Q: The target is cytochrome b-c1 complex subunit 7 from Multicrustacea: MNSSLKLVTSSAFKQSVRGFKVPDSVRRWAFGVSGFNQYGLYRNDLMQETPEVVEALRRLPMPLQDERTFRIQRAMQLSLQKSILPKSEWVSFEENEEKGHYLDALLAEVKKEMEEKNSWAKKI

The starting binder is a nanobody, numbered sequentially along its chain: EVQVVESGGGLVQPGGSLRLSCAASGFTFSTLSTLIGWYRQAPGNQHERVAIITSGGDTKYPDSVKGRFTISRDNAKNTGYLQMNSLKSEDTAVYYCATARVHGPLKLSNYWGQGTQVTVSS

Predicted complex (target, then binder):
């Protein structure tokens, strides 16, 4: 018997049509219904496995990698126990905004590098 | 379908060794998005983590097994392993392999099988 921890997909909070940024009130609502914060996870713990994300994670400083590993293994333990964290320990929207996007800068850097590499390969 | 199957359990004398295997099907262990963990449960107890290995190869163990158990992974064979040495009677439990996989926007899945029994008895 397999056990799956499935979090609510936040697809309803895609960027606004025509490039407007999603308002903070909508982002806060999406955060609240996503459920990952009840397991102590940050937003960037839930990145899809693209080659760029894999490389960015490899570059992440070891202390941040260790913290990420702890958060994920804690969520696995909670899932096996069919429980969530006490509400006082949930990740807040503010904490997620401050710390939960820890991979964004590295990911942007990796994407730029891979675009440059692809440009050079096409010139050959 | 996604499956995780544990194997390699059995009866062993104290001081002996066993190697557990964790075979995954329906997905591949990725190097950075899948965390493989071994957990055990003795009768009447909660699940206890005994080893994790990250996609980058970093490992962590509780003090109760550190130095005796070694977790490893072979991504080419889509298999994780737990080498258990110097086994003690208190290691008797059902052992479960669990994996955490991120496979879409805001989707974390945790898979584990039915477990494999390890019994350490003279």
């Amino acid at each position: 018997m397999n056990s799956s921890l499935k979090l609510v997909t936040s697809s309803a909070f895609k960027q606004s049509v025509r490039g407007f940024k999603v308002p903070d009130s909508v982002r806060r609502w999406a955060f609240g219904v996503s459920g990952f914060n009840q397991y102590g996870l940050y937003r960037n713990d839930l990145m899809q496995e693209t080659p760029e994300v894999v490389e960015a994670l490899r570059r992440l400083p070891m202390p941040l990698q260790d913290e990420r590993t702890f958060r994920i293994q804690r969520a696995m333990q909670l899932s096996l126990q069919k429980s969530i964290l006490p509400k006082s320990e949930w990740v807040s929207f503010e904490e997620n905004e401050e710390k939960g996007h820890y991979l964004d800068a590295l990911l942007a850097e990796v994407k730029k590098e891979m675009e440059e590499k692809n440009s050079w390969a096409k010139k050959i | 379908e996604v499956q995780v199957v544990e194997s390699g359990g059995g009866l062993v004398q104290p001081g002996g060794s066993l190697r557990l295997s964790c075979a995954a099907s329906g997905f591949t262990f990725s190097t950075l998005s899948t965390l493989i963990g071994w957990y055990r449960q003795a009768p009447g107890n909660q699940h206890e983590r005994v080893a994790i290995i990250t996609s980058g190869g970093d490992t962590k163990y509780p003090d109760s097994v550190k130095g005796r158990f070694t977790i490893s992974r072979d991504n080419a064979k889509n298999t994780g392993y737990l080498q258990m040495n110097s086994l003690k009677s208190e290691d008797t439990a059902v052992y479960y392999c669990a994996t955490a996989r991120v496979h879409g926007p805001l989707k974390l899945s945790n898979y584990w099988g039915q477990g494999t029994q390890v019994t350490v008895s003279s």

A: Every structure and effect described here comes from a computed prediction of the interface, not from measurement.

Q: What does L108Q/S109F do in the binder's CDR3?

A: Predicted binding is essentially unchanged, so the start remains the running best. Q108 loses the leucine's faint contacts, while F109 reaches target L41, L46, A75 and M76, where serine had no stable partner. The binder also shifts, and the added contacts bring no net benefit.

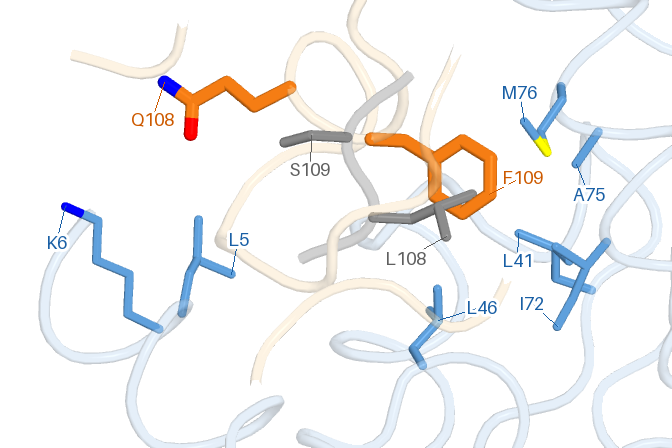
L108Q/S109F is shown near target L41, L46, A75 and M76, with old side chains gray, new ones orange and target residues blue. Here and below, any dashes link polar atoms that lie close in one sampled model; the discussion ignores those that don't recur across predictions.

Q: How about T31N/L35I in CDR1?

A: This variant ranks worse. In the running best, binder L35 rests against target I72 and M76, while T31 has no lasting contact. The variant cannot be placed reliably, so its contacts are unknown. Isoleucine branches closer to the backbone and may fit this helix less well, but neither change is isolated.

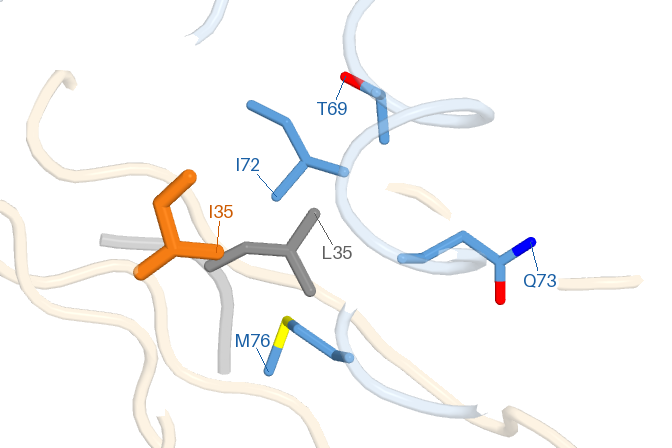
L35I is shown beside target T69, I72, Q73 and M76.

Q: And V102L/L108I in CDR3?

A: Predicted binding is reduced. Binder V102 originally sits against target L46 and M47, and L108 only grazes the target. No dependable arrangement emerges for the variant. Both changes preserve hydrophobic character, which suggests that size or shape matters at one or both sites.

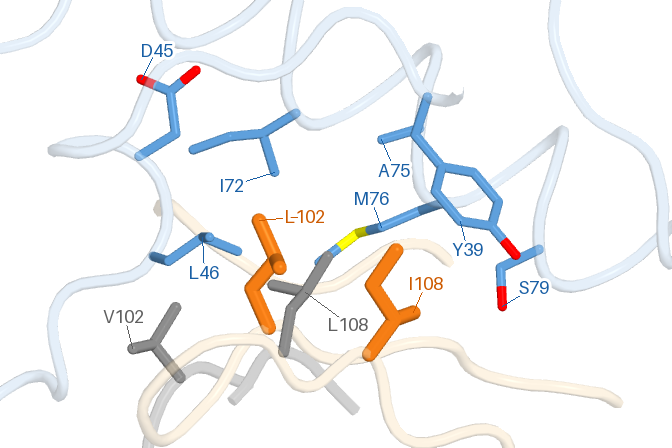
V102L/L108I appears with target D45, L46, I72, A75 and M76.

Q: What happens with G104V/L108V in the same loop?

A: It is predicted to bind more weakly. Binder G104 lies lightly against target Q48 beforehand, and L108 brushes target K6, L41, L46 and A75. The variant's placement is uncertain. Replacing glycine may restrict the loop, or shortening leucine may cost reach, but the contacts cannot settle it.

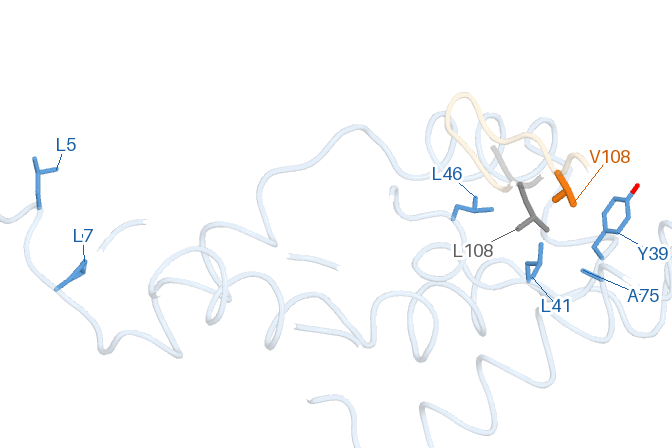
L108V is shown among target L5, L7, L41, L46 and A75.

Q: What about S109W/N110V, further along CDR3?

A: Predicted binding is greatly improved, and this becomes the running best. W109 lies against target K6, where serine had no regular contact. V110 keeps the asparagine's contacts with target M76 and S79 and adds a backbone-to-backbone hydrogen bond with target L5. Valine favors an extended backbone, so it plausibly helps CDR3 pair with this target strand, though the two changes share the credit. Binder G104 and L106 also gain backbone hydrogen bonds to target Q48 and T9, respectively, and binder Y96 meets target L80.

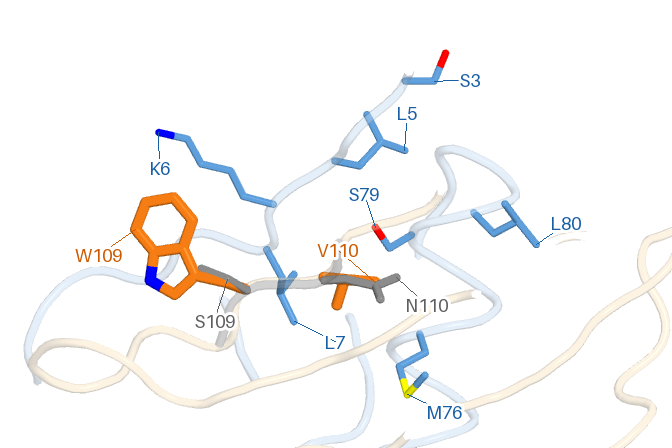
S109W/N110V is shown with target L5, K6, M76 and S79.

Q: On that background, how does L35F/G104Y fare?

A: It ranks worse. In CDR1, F35 still meets target I72 and M76 but lacks the leucine's contact with Q73. In CDR3, Y104 loses the glycine's backbone hydrogen bond to target Q48. Target E49 also trades its bonds with binder S33 for one with S55. Either larger side chain could be responsible.

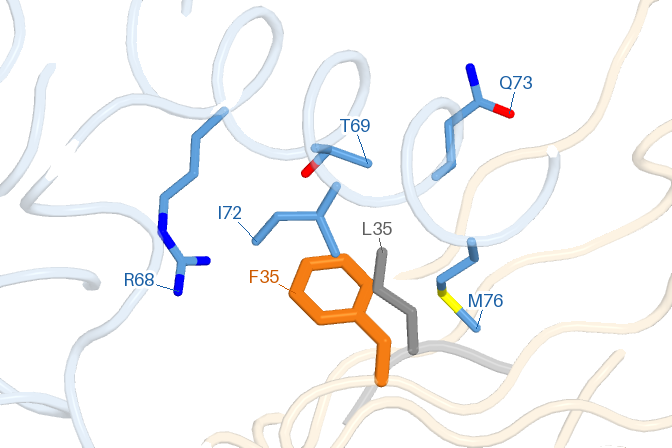
L35F appears beside target T69, I72, Q73 and M76.

Q: What is the effect of T31I/W109S?

A: The pair is predicted to destabilize the complex. In the running best, T31 in CDR1 hydrogen-bonds to target E49, which an isoleucine side chain cannot do. Returning binder position 109 to serine replaces the packing against target K6 with glancing contacts at S3 and S4. Each change removes an interaction, so the tryptophan's own value remains unresolved.

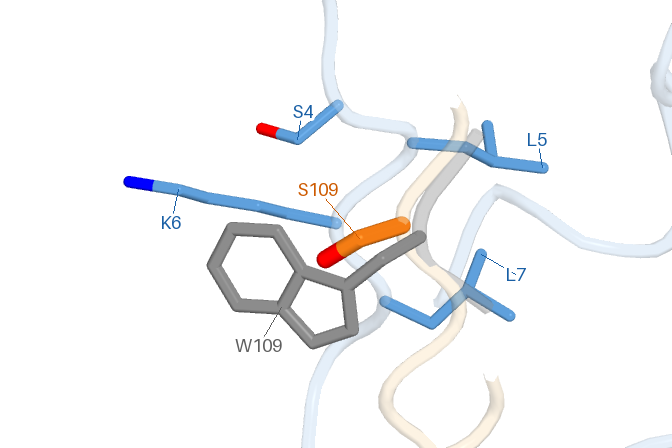
W109S is shown along target S4, L5, K6 and L7.

Q: And L35Q/Y111V, spanning CDR1 and CDR3?

A: Predicted binding is sharply reduced. Q35 hydrogen-bonds to the backbone of target T69 and still touches I72, but gives up the leucine's contacts with target Q73 and M76. V111 loses the tyrosine's light touch on target S4 and L5. A polar amide may suit the hydrophobic patch poorly despite its new bond, although Y111V could also contribute.

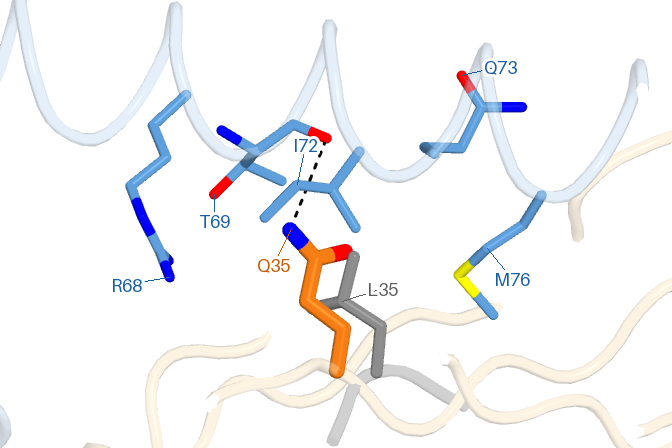
L35Q is shown with target T69, I72, Q73 and M76.

Q: What does T54Y do alone in CDR2?

A: It ranks far worse. Binder T54 only skims target T69, and with tyrosine there the complex has no reliable predicted arrangement. One reading is that this site has little room for a large ring, however lightly the threonine touches.

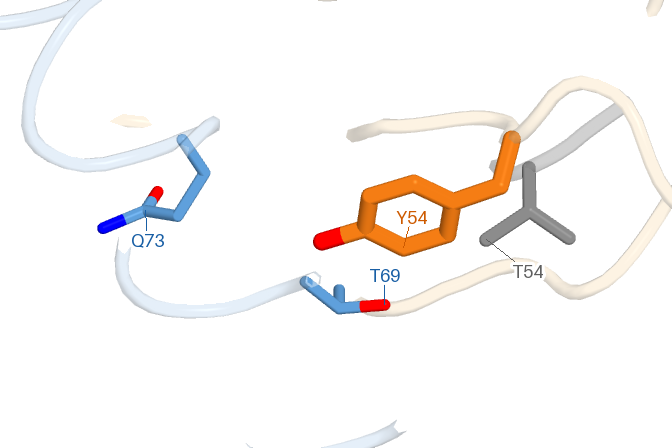
T54Y appears near target T69 and Q73.

Q: How does L35M/A100F compare?

A: It is predicted to bind more tightly and becomes the running best, with W109 and V110 carried along. M35 keeps the leucine's contacts with target I72, Q73 and M76 and extends to T69. In CDR3, alanine reached only target M76, whereas F100 also reaches L41 and I72. A flexible methionine and a broad ring appear to cover this largely hydrophobic surface more fully. Elsewhere, binder S55 replaces S33 in bonding to target E49, and binder I52 leaves target Q73.

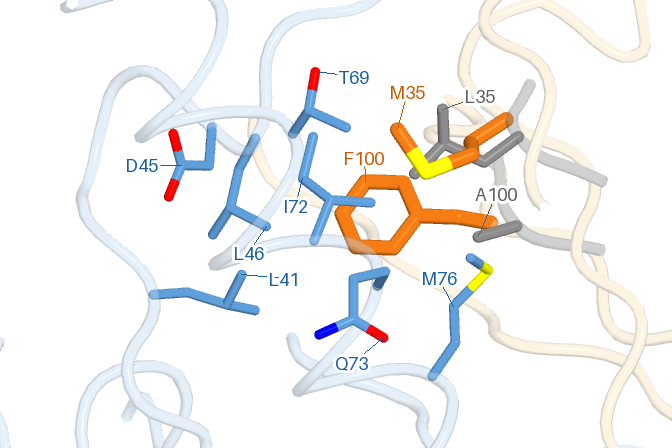
L35M/A100F is shown with target L41, T69, I72, Q73 and M76.

Q: What about T54L/Y111Q?

A: Predicted binding falls steeply. Binder T54 and Y111 make only marginal contact with target T69 and S3, respectively, and the variant cannot be positioned with confidence. Together with T54Y, this hints that position 54 needs a small or polar residue, but Y111Q clouds the comparison.

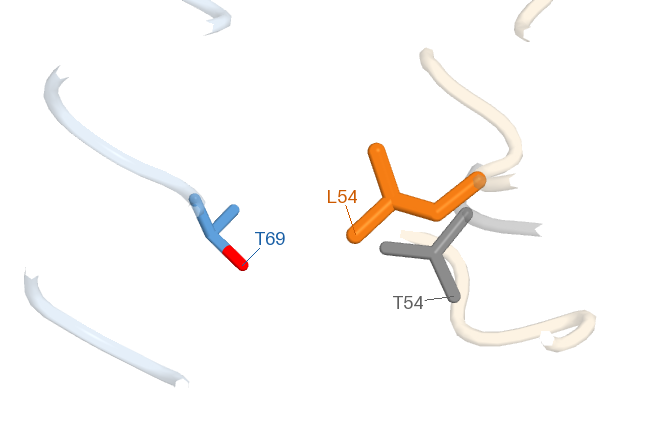
T54L is shown next to target T69.

Q: What happens with F100V alone?

A: The variant ranks worse. V100 retains target M76 but loses L41 and I72, and new contacts from binder I52 and L106 do not compensate. This single change supports a contribution from the phenylalanine itself, probably through its reach across the patch.

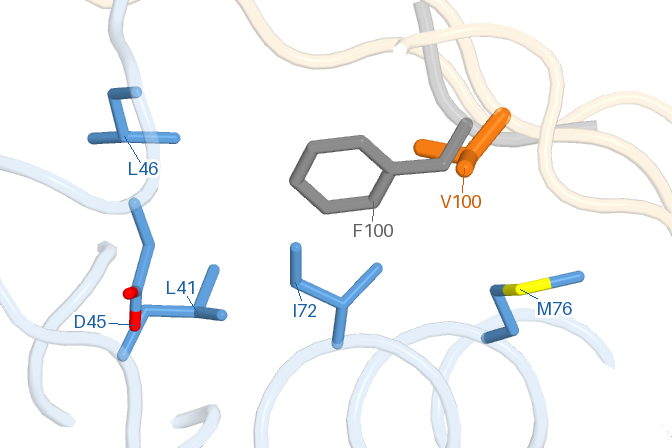
F100V appears among target L41, L46, I72 and M76.

Q: And V110D in CDR3?

A: It is predicted to destabilize the complex severely. Binder V110 nestles against target L5, M76 and S79 while its backbone bonds to L5. The aspartate variant has no trustworthy placement. Burying a charge among mostly nonpolar neighbors is a likely cost.

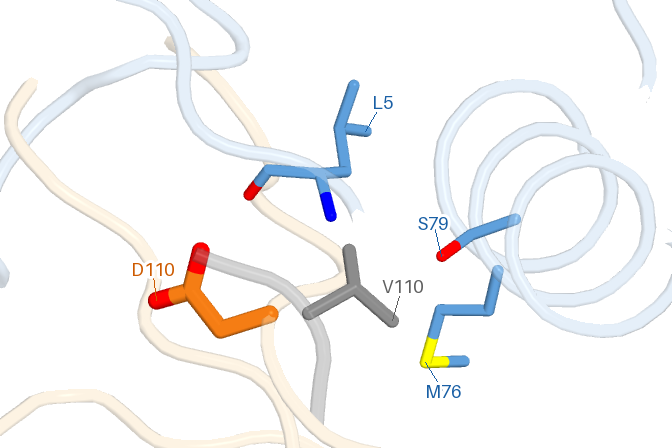
V110D is overlaid on the earlier design's pose, beside target L5, M76 and S79.

Q: How does F100L fare?

A: It ranks far worse than the running best. Like valine, leucine keeps target M76 and loses L41 and I72, so hydrophobicity alone seems insufficient without the ring's shape. The contacts do not explain why leucine costs more than valine.

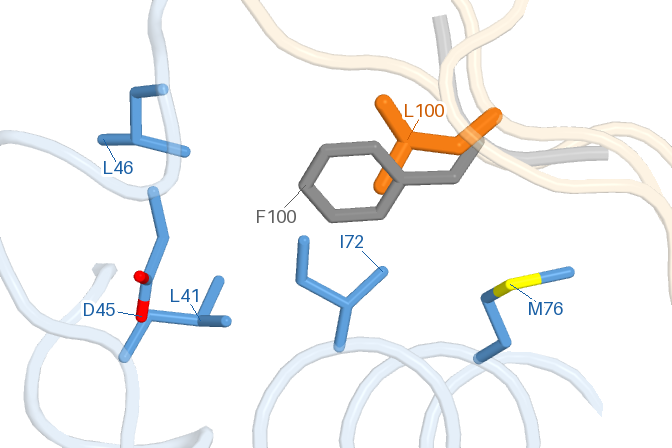
F100L is shown among target L41, L46, I72 and M76.

Q: What does V110E do?

A: It is predicted to bind much more weakly. The valine's contacts with target L5, M76 and S79 give way to an unresolved arrangement. Glutamate is longer than aspartate yet also ranks far lower, consistent with a site that disfavors negative charge.

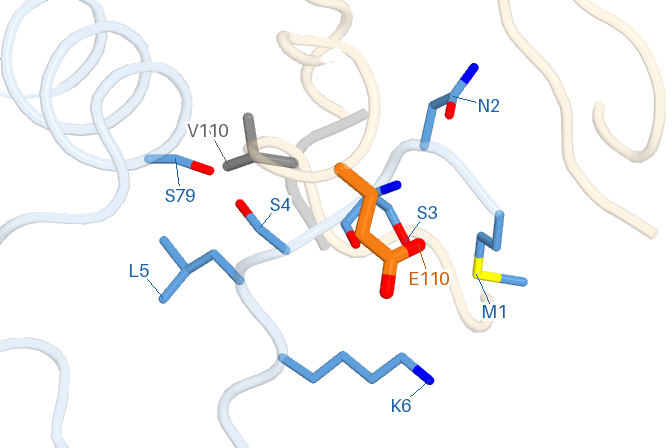
V110E is overlaid on the earlier design's pose, near target S3, S4, L5, K6 and S79.

Q: What about V110I?

A: Predicted binding is improved, making this the running best. I110 has the same backbone bond to target L5 and the same neighbors, L5, M76 and S79. With no new partner to explain the gain, the extra carbon may simply fill the existing space better while preserving a strand-friendly branched shape.

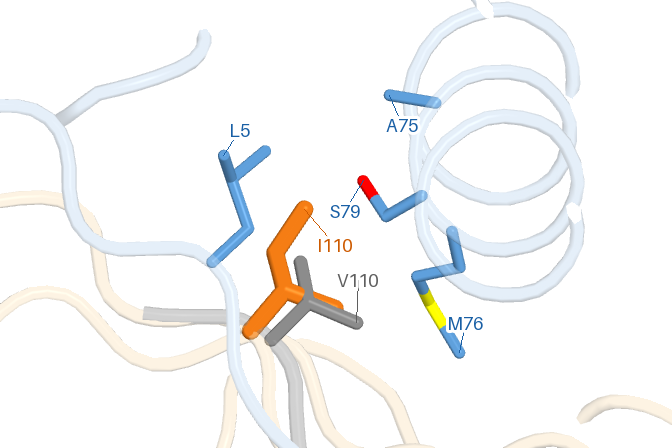
V110I is shown with target L5, A75, M76 and S79.

Q: And I36P in CDR1?

A: Predicted binding is greatly reduced. Isoleucine only brushes target M76, and proline only brushes Q73, but the whole binder shifts. Binder M35 loses target I72 and Q73, and binder T34 loses its hydrogen bond to target E49, while new contacts form elsewhere. Proline restricts the backbone and lacks an amide hydrogen, so it may distort the segment that positions these neighbors.

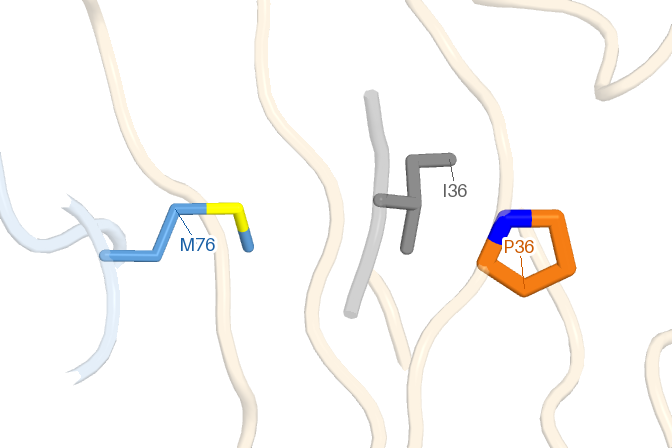
I36P appears near target M76.

Q: Which design ranks best overall?

A: The one carrying L35M/A100F/S109W/N110I, which ranks far better than the start and has a confidently predicted interface: EVQVVESGGGLVQPGGSLRLSCAASGFTFSTLSTMIGWYRQAPGNQHERVAIITSGGDTKYPDSVKGRFTISRDNAKNTGYLQMNSLKSEDTAVYYCATFRVHGPLKLWIYWGQGTQVTVSS

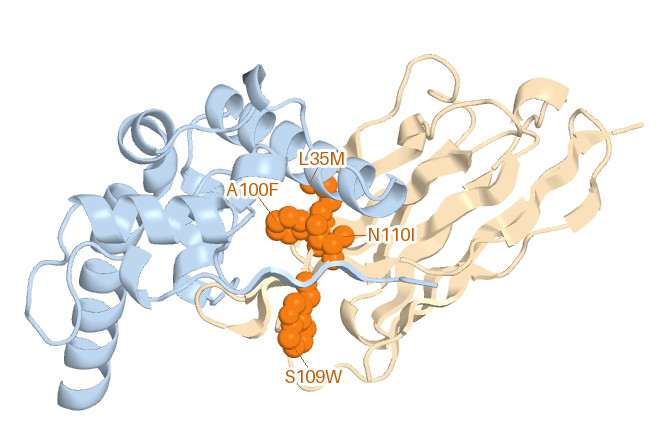
The whole final complex is shown with the target pale blue, the binder pale orange and side chains that differ from the start as orange spheres.

Q: What does this target want from a binder?

A: The predictions favor hydrophobic coverage of the target helix around I72 and M76. Binder position 100 does best with phenylalanine, which also reaches target L41. Flexible, nonpolar methionine fits at 35, though its separate contribution is untested. Framework residues Y39, H47, Y96 and W112 continue the coverage around target L80.

They also favor CDR3 pairing with the target's N-terminal segment, where binder L106, L108, I110 and the adjoining W112 form backbone bonds with target T9, L7, L5 and S3, respectively. Position 110 prefers a branched hydrophobic side chain, isoleucine over valine, and tryptophan at 109 lies against target K6. Polar contacts complete the modelled interface, with binder T34 and S55 bonding to target E49 and binder K60 forming a salt bridge with target D66.

The predictions argue against acidic residues at binder position 110, valine or leucine at 100, tyrosine at 54 and proline at 36. Leucine at 54, glutamine at 35 and replacements for G104 also look unfavorable, though that evidence comes only from paired changes.